# Antibody Fv designs against a YbgC/FadM family acyl-CoA thioesterase

The target, a thioesterase sequence from Alphaproteobacteria: MNNLSKSQAGNQTQNHIHALRVYWEDTDAAGIVYYANYLKYTERARSEILYAAGIDQTEMRETGGVVLAVRACNTEYHLPARLGDQLEVHTAVIAVKGASFELRQTVMRGIDALVVMDVRLACIDPISGKPARLPAQIKAVLSGTKV

The starting Fv, numbered sequentially along each chain: VH: QVQLQESGPGLVKPSETLSLTCTVSGGSISTSVVSWGWIRQPPGKGLEWIGSILFRDITTYNPSLKSRVTISVDTSKNQFSLKMNSMTAADTAVYYCARLEPLPSDDYSTRSGSAVDYWGQGTLVTVSS VL: QSALTQPPSVSGAPGQRVAISCTGSSANIGAGFSVHWYQQLPRTAPKLLIYGNSNRASGVPDRFSGSQSGTSASLVITGLQPEDEADYFCQSSDQIRQALVFGTGTKVTVL

Folding the sequences together gives this model.
């Protein structure tokens, strides 16, 4: 729904929150989430934002002729998640450009930030492989991050 | 070295709103994964975490206070603030601003959590008519 | 109804060993949440002493040590010094209260 805005004395709009639980399949033998699985958590969070806005990624590709792809991902791992933890992925919009956007996704356990991930996504024409303009519906979602 | 300094009124009337500001020097509020928060200590008593804010937008509040607390950041002034509505005599306390940092534990089997690595000097707020 | 309970006071002569317990529950220390410790000198703000159960903060003498077992944690001061006279607080996270929780505090008196 709403994006970051200058209208609130420097305050940002509310972020999207995606809740999940850590299961055995996500963990190593010590019950600690294997670091690469945080990418799955943040991907699910991004997908849920689109679903909540009524955006079908298959239809976007087949009818709209574009796809979204992760172009870069910078991850900082500060505290590990463990088997049975209840987590929240908080997603905030950092920047929106003509063919790309950047998100900060923070994996939280209660009050503790475990993983901070900055993700840049590009809009791509899958036939040519070249950058394409962000659809208006994607720009609208990015101007508001509520679901 | 990071330093924190509280500012605001020392006296608040019952039912009014407390507004405190913390000025951060020696570092930027925008540093990653650290949270900025408020902790209070009634005279002669223990410490109570009020709430904290990460990245200007991820707020976490003590559920016992959540209905009347707002924490916000002004990055242009390198400050963060506490507003607490509906003050009563029970809210009389020293209020500390704080930096909370996620710190590792001594063992992979534990759930590491945030600690307060920097405290402000504290400001006494008295709620009295 | 404190989440973390500490003895109100302990005392010792200079050079002696004192221990401060921090008793939690299955909602906090017993759920594996680490324990941090703070020293509060009279009329001053607290400062971080021990983090992550047993790690000393920068500048903290090695006569301070921390440990955790089960639902409890302990801060030990060996070679007690007059300047160690202060209030000491433990702190952890509590998944039921959904809060950062502090212990009830312990006054250490140096005799």
């Amino acid at each position: 729904m709403n994006n970051l805005s200058k209208s609130q004395a420097g305050n940002q709009t509310q972020n999207h929150i995606h809740a999940l639980r850590v299961y055995w399949e996500d963990t190593d033998a010590a019950g600690i989430v294997y670091y690469a699985n945080y990418l799955k958590y943040t991907e699910r969070a991004r997908s849920e934002i689109l679903y909540a806005a009524g955006i079908d990624q298959t239809e976007m590709r087949e009818t709209g002729g574009v796809v979204l792809a992760v172009r870069a991902c910078n991850t900082e791992y500060h505290l590990p998640a463990r088997l049975g933890d209840q987590l929240e992925v908080h997603t905030a919009v950092i920047a929106v450009k003509g063919a790309s956007f950047e998100l900060r996704q923070t994996v939280m356990r209660g009050i503790d930030a475990l993983v901070v991930m900055d993700v840049r996504l590009a809009c791509i024409d899958p036939i040519s492989g070249k950058p394409a303009r962000l659809p208006a519906q994607i720009k609208a979602v990015l101007s508001g991050t509520k679901v | 070295q990071v330093q924190l300094q509280e500012s605001g009124p020392g006296l608040v009337k019952p039912s009014e709103t407390l507004s405190l500001t913390c000025t951060v020097s020696g570092g930027s509020i925008s540093t990653s994964v650290v949270s900025w928060g408020w902790i209070r200590q009634p005279p002669g008593k223990g410490l109570e975490w009020i709430g904290s804010i990460l990245f200007r937008d991820i707020t976490t509040y003590n559920p016992s206070l959540k209905s009347r607390v707002t924490i916000s950041v002004d990055t242009s002034k390198n400050q963060f603030s506490l507003k607490m509505n509906s003050m009563t005599a029970a809210d009389t306390a020293v209020y500390y601003c704080a930096r909370l940092e996620p710190l590792p534990s001594d063992d992979y089997s534990t759930r590491s959590g945030s600690a307060v690595d920097y405290w402000g000097q504290g400001t006494l707020v008295t709620v009295s008519s | 109804q404190s989440a973390l309970t500490q003895p109100p006071s302990v005392s010792g002569a200079p050079g002696q060993r004192v221990a401060i317990s921090c008793t939690g529950s299955s909602a906090n220390i017993g759920a594996g949440f680490s324990v941090h410790w703070y020293q509060q000198l009279p009329r001053t703000a607290p400062k971080l002493l021990i983090y992550g159960n047993s790690n000393r903060a920068s500048g903290v003498p090695d006569r301070f040590s921390g440990s955790q077992s089960g639902t409890s944690a302990s801060l030990v001061i060996t070679g007690l010094q007059p300047e160690d006279e202060a209030d000491y607080f433990c702190q952890s996270s509590d998944q039921i209260r959904q809060a950062l929780v502090f212990g009830t505090g312990t006054k250490v008196t140096v005799l």

All structures and binding outcomes here are computed predictions, not measurements.

## Trial 1: threonine in place of heavy-chain Ser109

With threonine here, predicted affinity is about the same, and the starting design remains the parent sequence. Both residues hydrogen-bond to target Arg82 through their backbone, which may explain why the extra methyl group matters little.

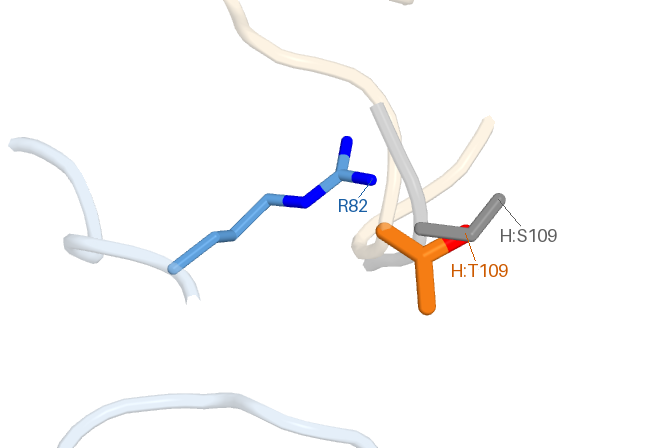
Threonine in place of heavy-chain Ser109 beside target Arg82, with the old side chain gray, the new orange and the target blue. The close-ups each come from a single predicted structure, whose polar contacts are dashed; the text goes by what most predictions agree on, which may be fewer bonds.

## Trial 2: valine in place of heavy-chain Arg111, alanine in place of light-chain Phe33, tyrosine in place of light-chain Leu100

This variant's predicted affinity is lower, and it is dropped. Valine still touches target Arg109 but cannot reproduce arginine's salt bridge with Asp85 or hydrogen bond to the Leu83 backbone. Alanine loses a faint contact with target Arg109. Tyrosine adds hydrogen bonds to target Ile111 and Asp112, but the pose shifts and heavy-chain Ser112 and Ser114 lose theirs. The losses appear to outweigh the gains.

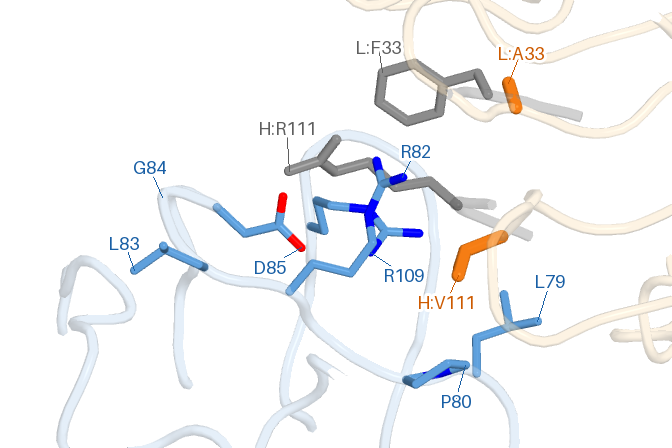
Valine in place of heavy-chain Arg111 and alanine in place of light-chain Phe33, with target Arg82, Leu83, Asp85 and Arg109.

## Trial 3: isoleucine in place of heavy-chain Thr59

Isoleucine increases predicted affinity, and this variant becomes the parent sequence. Neither side chain at this CDR-H2 position steadily touches the target, so contacts do not explain the gain.

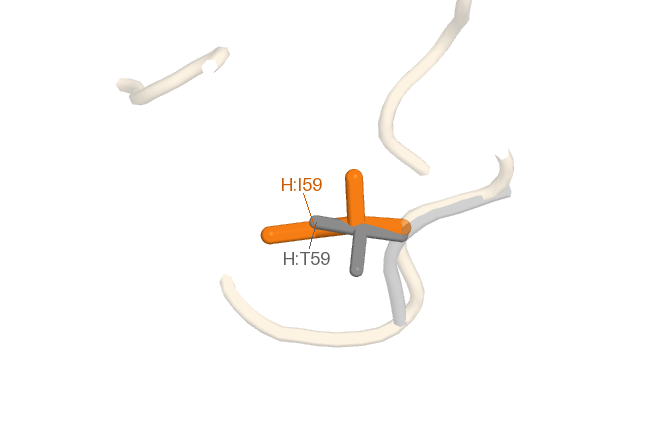
Isoleucine in place of heavy-chain Thr59, with no target residue near enough to show.

## Trial 4: arginine in place of heavy-chain Leu103, glycine in place of heavy-chain Ser114, valine in place of light-chain Leu100

These mutations greatly loosen the predicted grip, leave no reliable binding geometry and are discarded. Glycine removes the hydroxyl from a residue that hydrogen-bonds to target Asp112, valine shortens a side chain resting on Ile111, and arginine introduces charge near Leu79. Any could contribute.

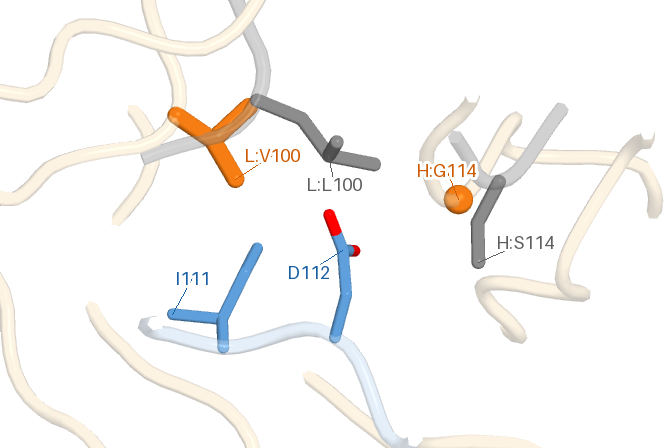
Glycine in place of heavy-chain Ser114 and valine in place of light-chain Leu100, with target Ile111 and Asp112.

## Trial 5: proline in place of heavy-chain Ser32, asparagine in place of Thr60, proline in place of Ser114

Expected affinity is far below that of the parent sequence, which stays, and the complex cannot be modelled confidently. Heavy-chain Ser32 has no steady contact to lose, while Thr60 lies against target Ile111. Proline at 114 lacks both the hydroxyl and the backbone NH that serine can offer target Asp112, a plausible but unisolated cause.

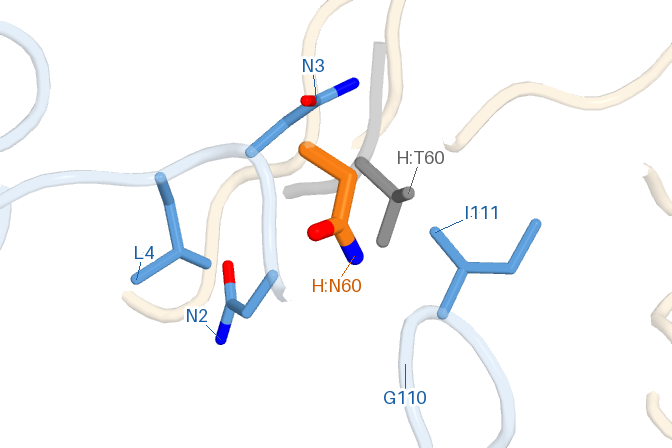
Asparagine in place of heavy-chain Thr60, with target residues including Gly110 and Ile111.

## Trial 6: lysine in place of heavy-chain Ser32, tyrosine in place of Thr60, glycine in place of Ser109

Predicted affinity rises, and all three mutations carry forward. Where threonine touches only target Ile111, tyrosine also covers Met108 and Gly110 and hydrogen-bonds to Glu88, His90 and the Gly110 backbone. A ring bearing a hydroxyl seems suited to this mixed nonpolar and polar patch. Lysine makes no steady contact, and position 109 only brushes target Arg82 before and after. Tyrosine is the likeliest contributor, though it is not tested alone.

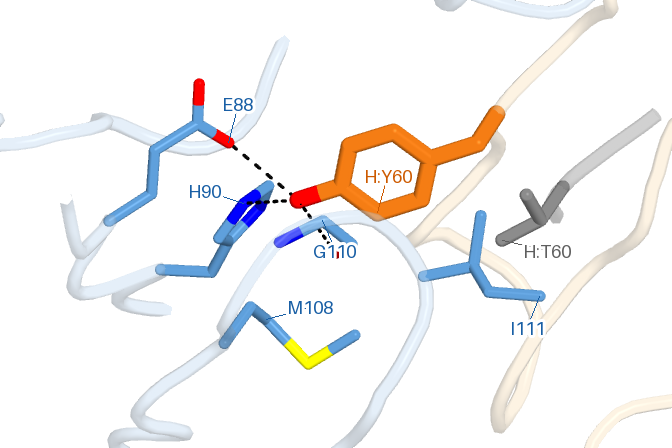
Tyrosine in place of heavy-chain Thr60, with target Glu88, His90, Met108, Gly110 and Ile111.

## Trial 7: threonine in place of heavy-chain Ile58

Threonine sharply weakens the predicted grip and is not kept. Isoleucine nestles against target His90, Thr106 and Met108, whereas the variant finds no dependable pose. Both residues are beta-branched, so this strand surface probably needs isoleucine's greater nonpolar bulk.

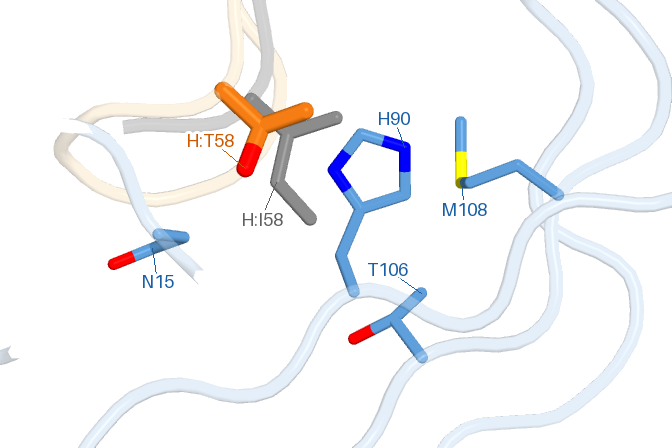
Threonine in place of heavy-chain Ile58, overlaid on the parent pose, with target His90, Thr106 and Met108.

## Trial 8: tyrosine in place of heavy-chain Gly113

The tyrosine variant's predicted affinity is much lower, with no trustworthy pose, so glycine stays. Glycine only grazes target Leu79 and Asp112, but sits between two hydrogen-bonding CDR-H3 serines. A ring may not fit, or the loop may need glycine's backbone freedom.

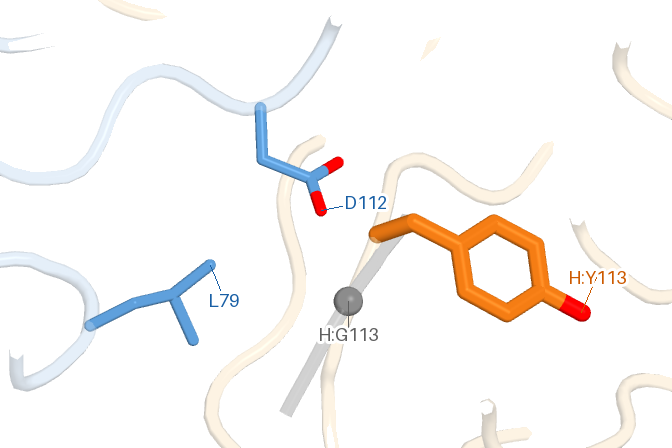
Tyrosine in place of heavy-chain Gly113, with target Leu79 and Asp112.

## Trial 9: leucine in place of heavy-chain Ile58, threonine in place of heavy-chain Pro104, serine in place of light-chain Phe33

Computed affinity falls steeply, and the parent sequence stands. Leucine keeps target His90 and Thr106 but loses Met108, while nearby heavy-chain Tyr60 loses its hydrogen bonds to Glu88 and His90. This hints that side-chain shape matters at 58. Serine gives up phenylalanine's packing against target Arg109. Threonine gains a hydrogen bond to the target His78 backbone, apparently too little to compensate.

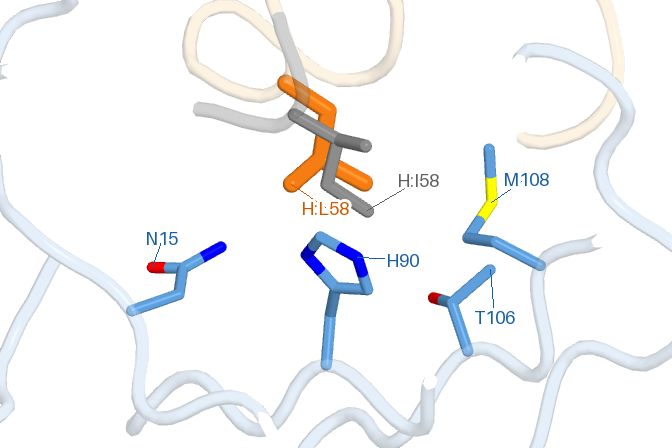
Leucine in place of heavy-chain Ile58, with target His90, Thr106 and Met108.

## Trial 10: methionine in place of heavy-chain Leu103

Methionine leaves the predicted grip essentially as it was and is not adopted. Both side chains merely skim target Leu79, so the exchange probably alters little.

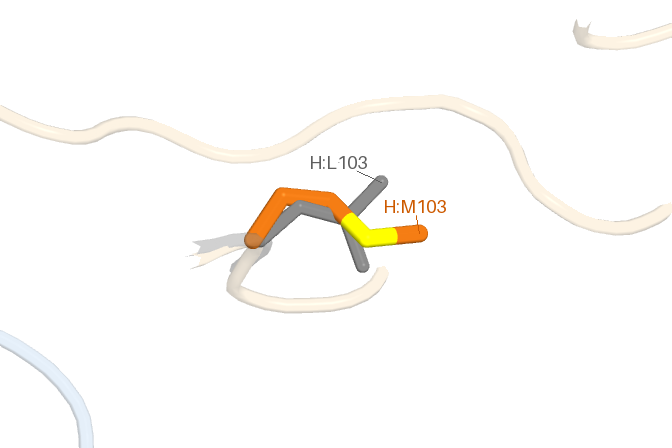
Methionine in place of heavy-chain Leu103, with no target residue near enough to show.

## Trial 11: glycine in place of heavy-chain Val33, alanine in place of Thr110

This pair's predicted affinity is higher, making it the parent sequence. Glycine surrenders most of valine's packing against target His78 and Val116, but neighbouring heavy-chain Lys32 now reaches Glu76 and Val116, despite approaching the like-charged Arg104. Glycine may let CDR-H1 settle differently. Alanine, like threonine, hardly touches target Arg82, and the two effects are not separated.

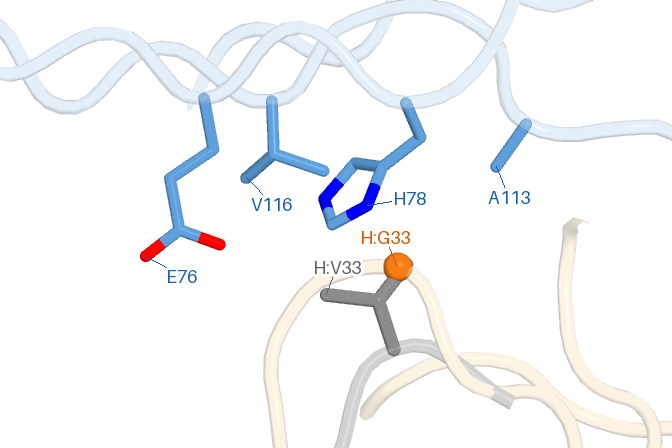
Glycine in place of heavy-chain Val33, with target Glu76, His78, Ala113 and Val116.

## Trial 12: leucine in place of heavy-chain Ile58, tryptophan in place of heavy-chain Leu103, threonine in place of light-chain Leu100

Predicted affinity drops heavily, no convincing pose emerges, and nothing carries forward. Leucine again reshapes the side chain facing target His90, Thr106 and Met108. Tryptophan adds bulk near target Leu79, and threonine offers Ile111 less nonpolar surface. Position 58 is a recurring suspect but is not isolated here.

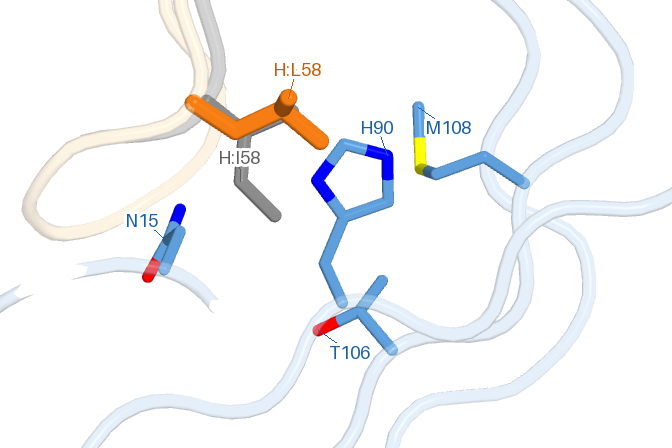
Leucine in place of heavy-chain Ile58, overlaid on the parent pose, with target His90, Thr106 and Met108.

## Trial 13: glutamine in place of heavy-chain Arg111, lysine in place of light-chain Phe33

The two mutations greatly loosen the modelled grip and are set aside. Glutamine hydrogen-bonds to target Asp85 but loses the salt bridge and the bond to Leu83. Lysine replaces packing against target Arg109 with a probably repulsive positive charge. Heavy-chain Ser112 and Ser114 each lose a hydrogen bond too, suggesting the disturbance spreads along CDR-H3.

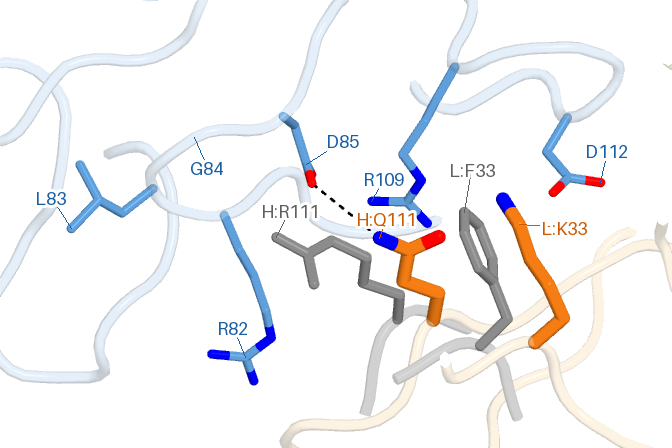
Glutamine in place of heavy-chain Arg111 and lysine in place of light-chain Phe33, with target Leu83, Asp85 and Arg109.

## Trial 14: glycine in place of heavy-chain Ala110, serine in place of Arg111, arginine in place of Ser112

Expected affinity is far lower, so the parent sequence holds. Glycine remains peripheral. The new arginine takes over the salt bridge with target Asp85, close to positive Arg82 and Arg109. However, the hydrogen bond from position 111 to target Leu83 disappears, as do Ser112's backbone bond to Arg109 and packing on Leu79. The salt bridge alone seems insufficient.

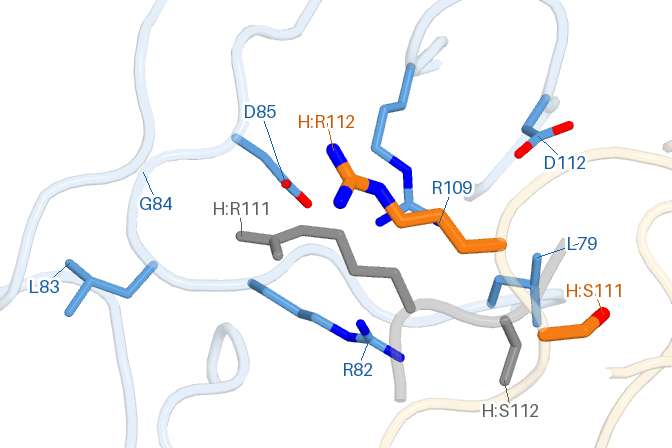
Serine in place of heavy-chain Arg111 and arginine in place of Ser112, with target Leu79, Arg82, Asp85 and Arg109.

## Trial 15: methionine in place of heavy-chain Leu103, leucine in place of heavy-chain Pro104, methionine in place of light-chain Leu100

Predicted affinity increases, and all three mutations are kept. Where proline scarcely reaches target Leu79, leucine lies against both Leu79 and Pro80, a good nonpolar match. Heavy-chain Met103 stays marginal, and light-chain Met100 preserves the contact with target Ile111. Leucine plausibly drives the gain, but is not tested alone.

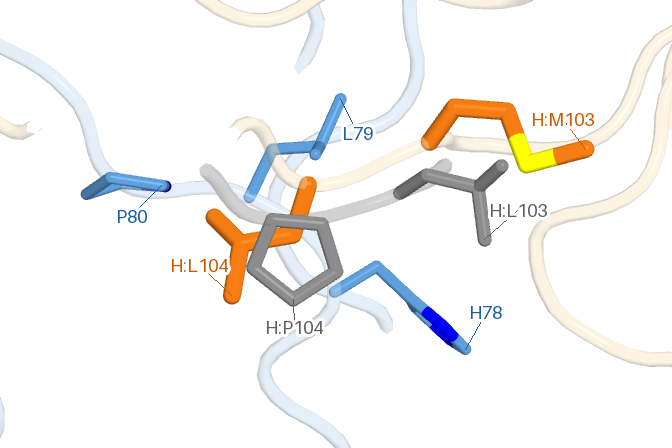
Leucine in place of heavy-chain Pro104 and methionine in place of Leu103, with target His78, Leu79 and Pro80.

## The resulting design

The best design combines trials 3, 6, 11 and 15: VH: QVQLQESGPGLVKPSETLSLTCTVSGGSISTKGVSWGWIRQPPGKGLEWIGSILFRDIIYYNPSLKSRVTISVDTSKNQFSLKMNSMTAADTAVYYCARLEPMLSDDYGARSGSAVDYWGQGTLVTVSS VL: QSALTQPPSVSGAPGQRVAISCTGSSANIGAGFSVHWYQQLPRTAPKLLIYGNSNRASGVPDRFSGSQSGTSASLVITGLQPEDEADYFCQSSDQIRQAMVFGTGTKVTVL

It is predicted to bind far better than the start, with a confidently modelled interface. Heavy-chain Lys32 now also forms a salt bridge with target Asp118.

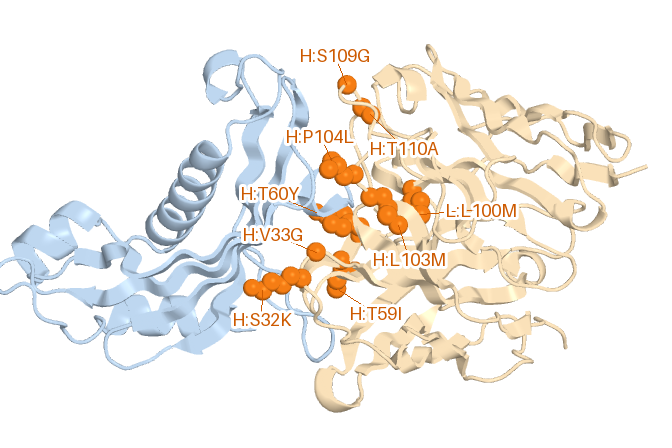
The final complex, with the target pale blue, the binder pale orange and mutated side chains as orange spheres.

## What the target wants

On the target's strands, the predictions favor heavy-chain Ile58 against His90, Thr106 and Met108, beside a Tyr60 that combines packing with hydrogen bonds. Lysine at heavy-chain 32, next to glycine, appears to suit acidic Glu76 and Asp118.

On its loops, they favor nonpolar cover: heavy-chain Leu104 on Leu79 and Pro80, and heavy-chain Trp49 with light-chain leucine or methionine at 100 on Ile111. Heavy-chain Arg111, Ser112, Gly113 and Ser114 are best kept together, engaging target Leu83, Asp85, Arg109 and Asp112.

The clearest things to avoid are a smaller, polar residue at heavy-chain 58 and bulk at 113. Leucine at 58 and replacements of heavy-chain Arg111, heavy-chain Ser114 or light-chain Phe33 also accompany predicted losses, though only in combination with other mutations.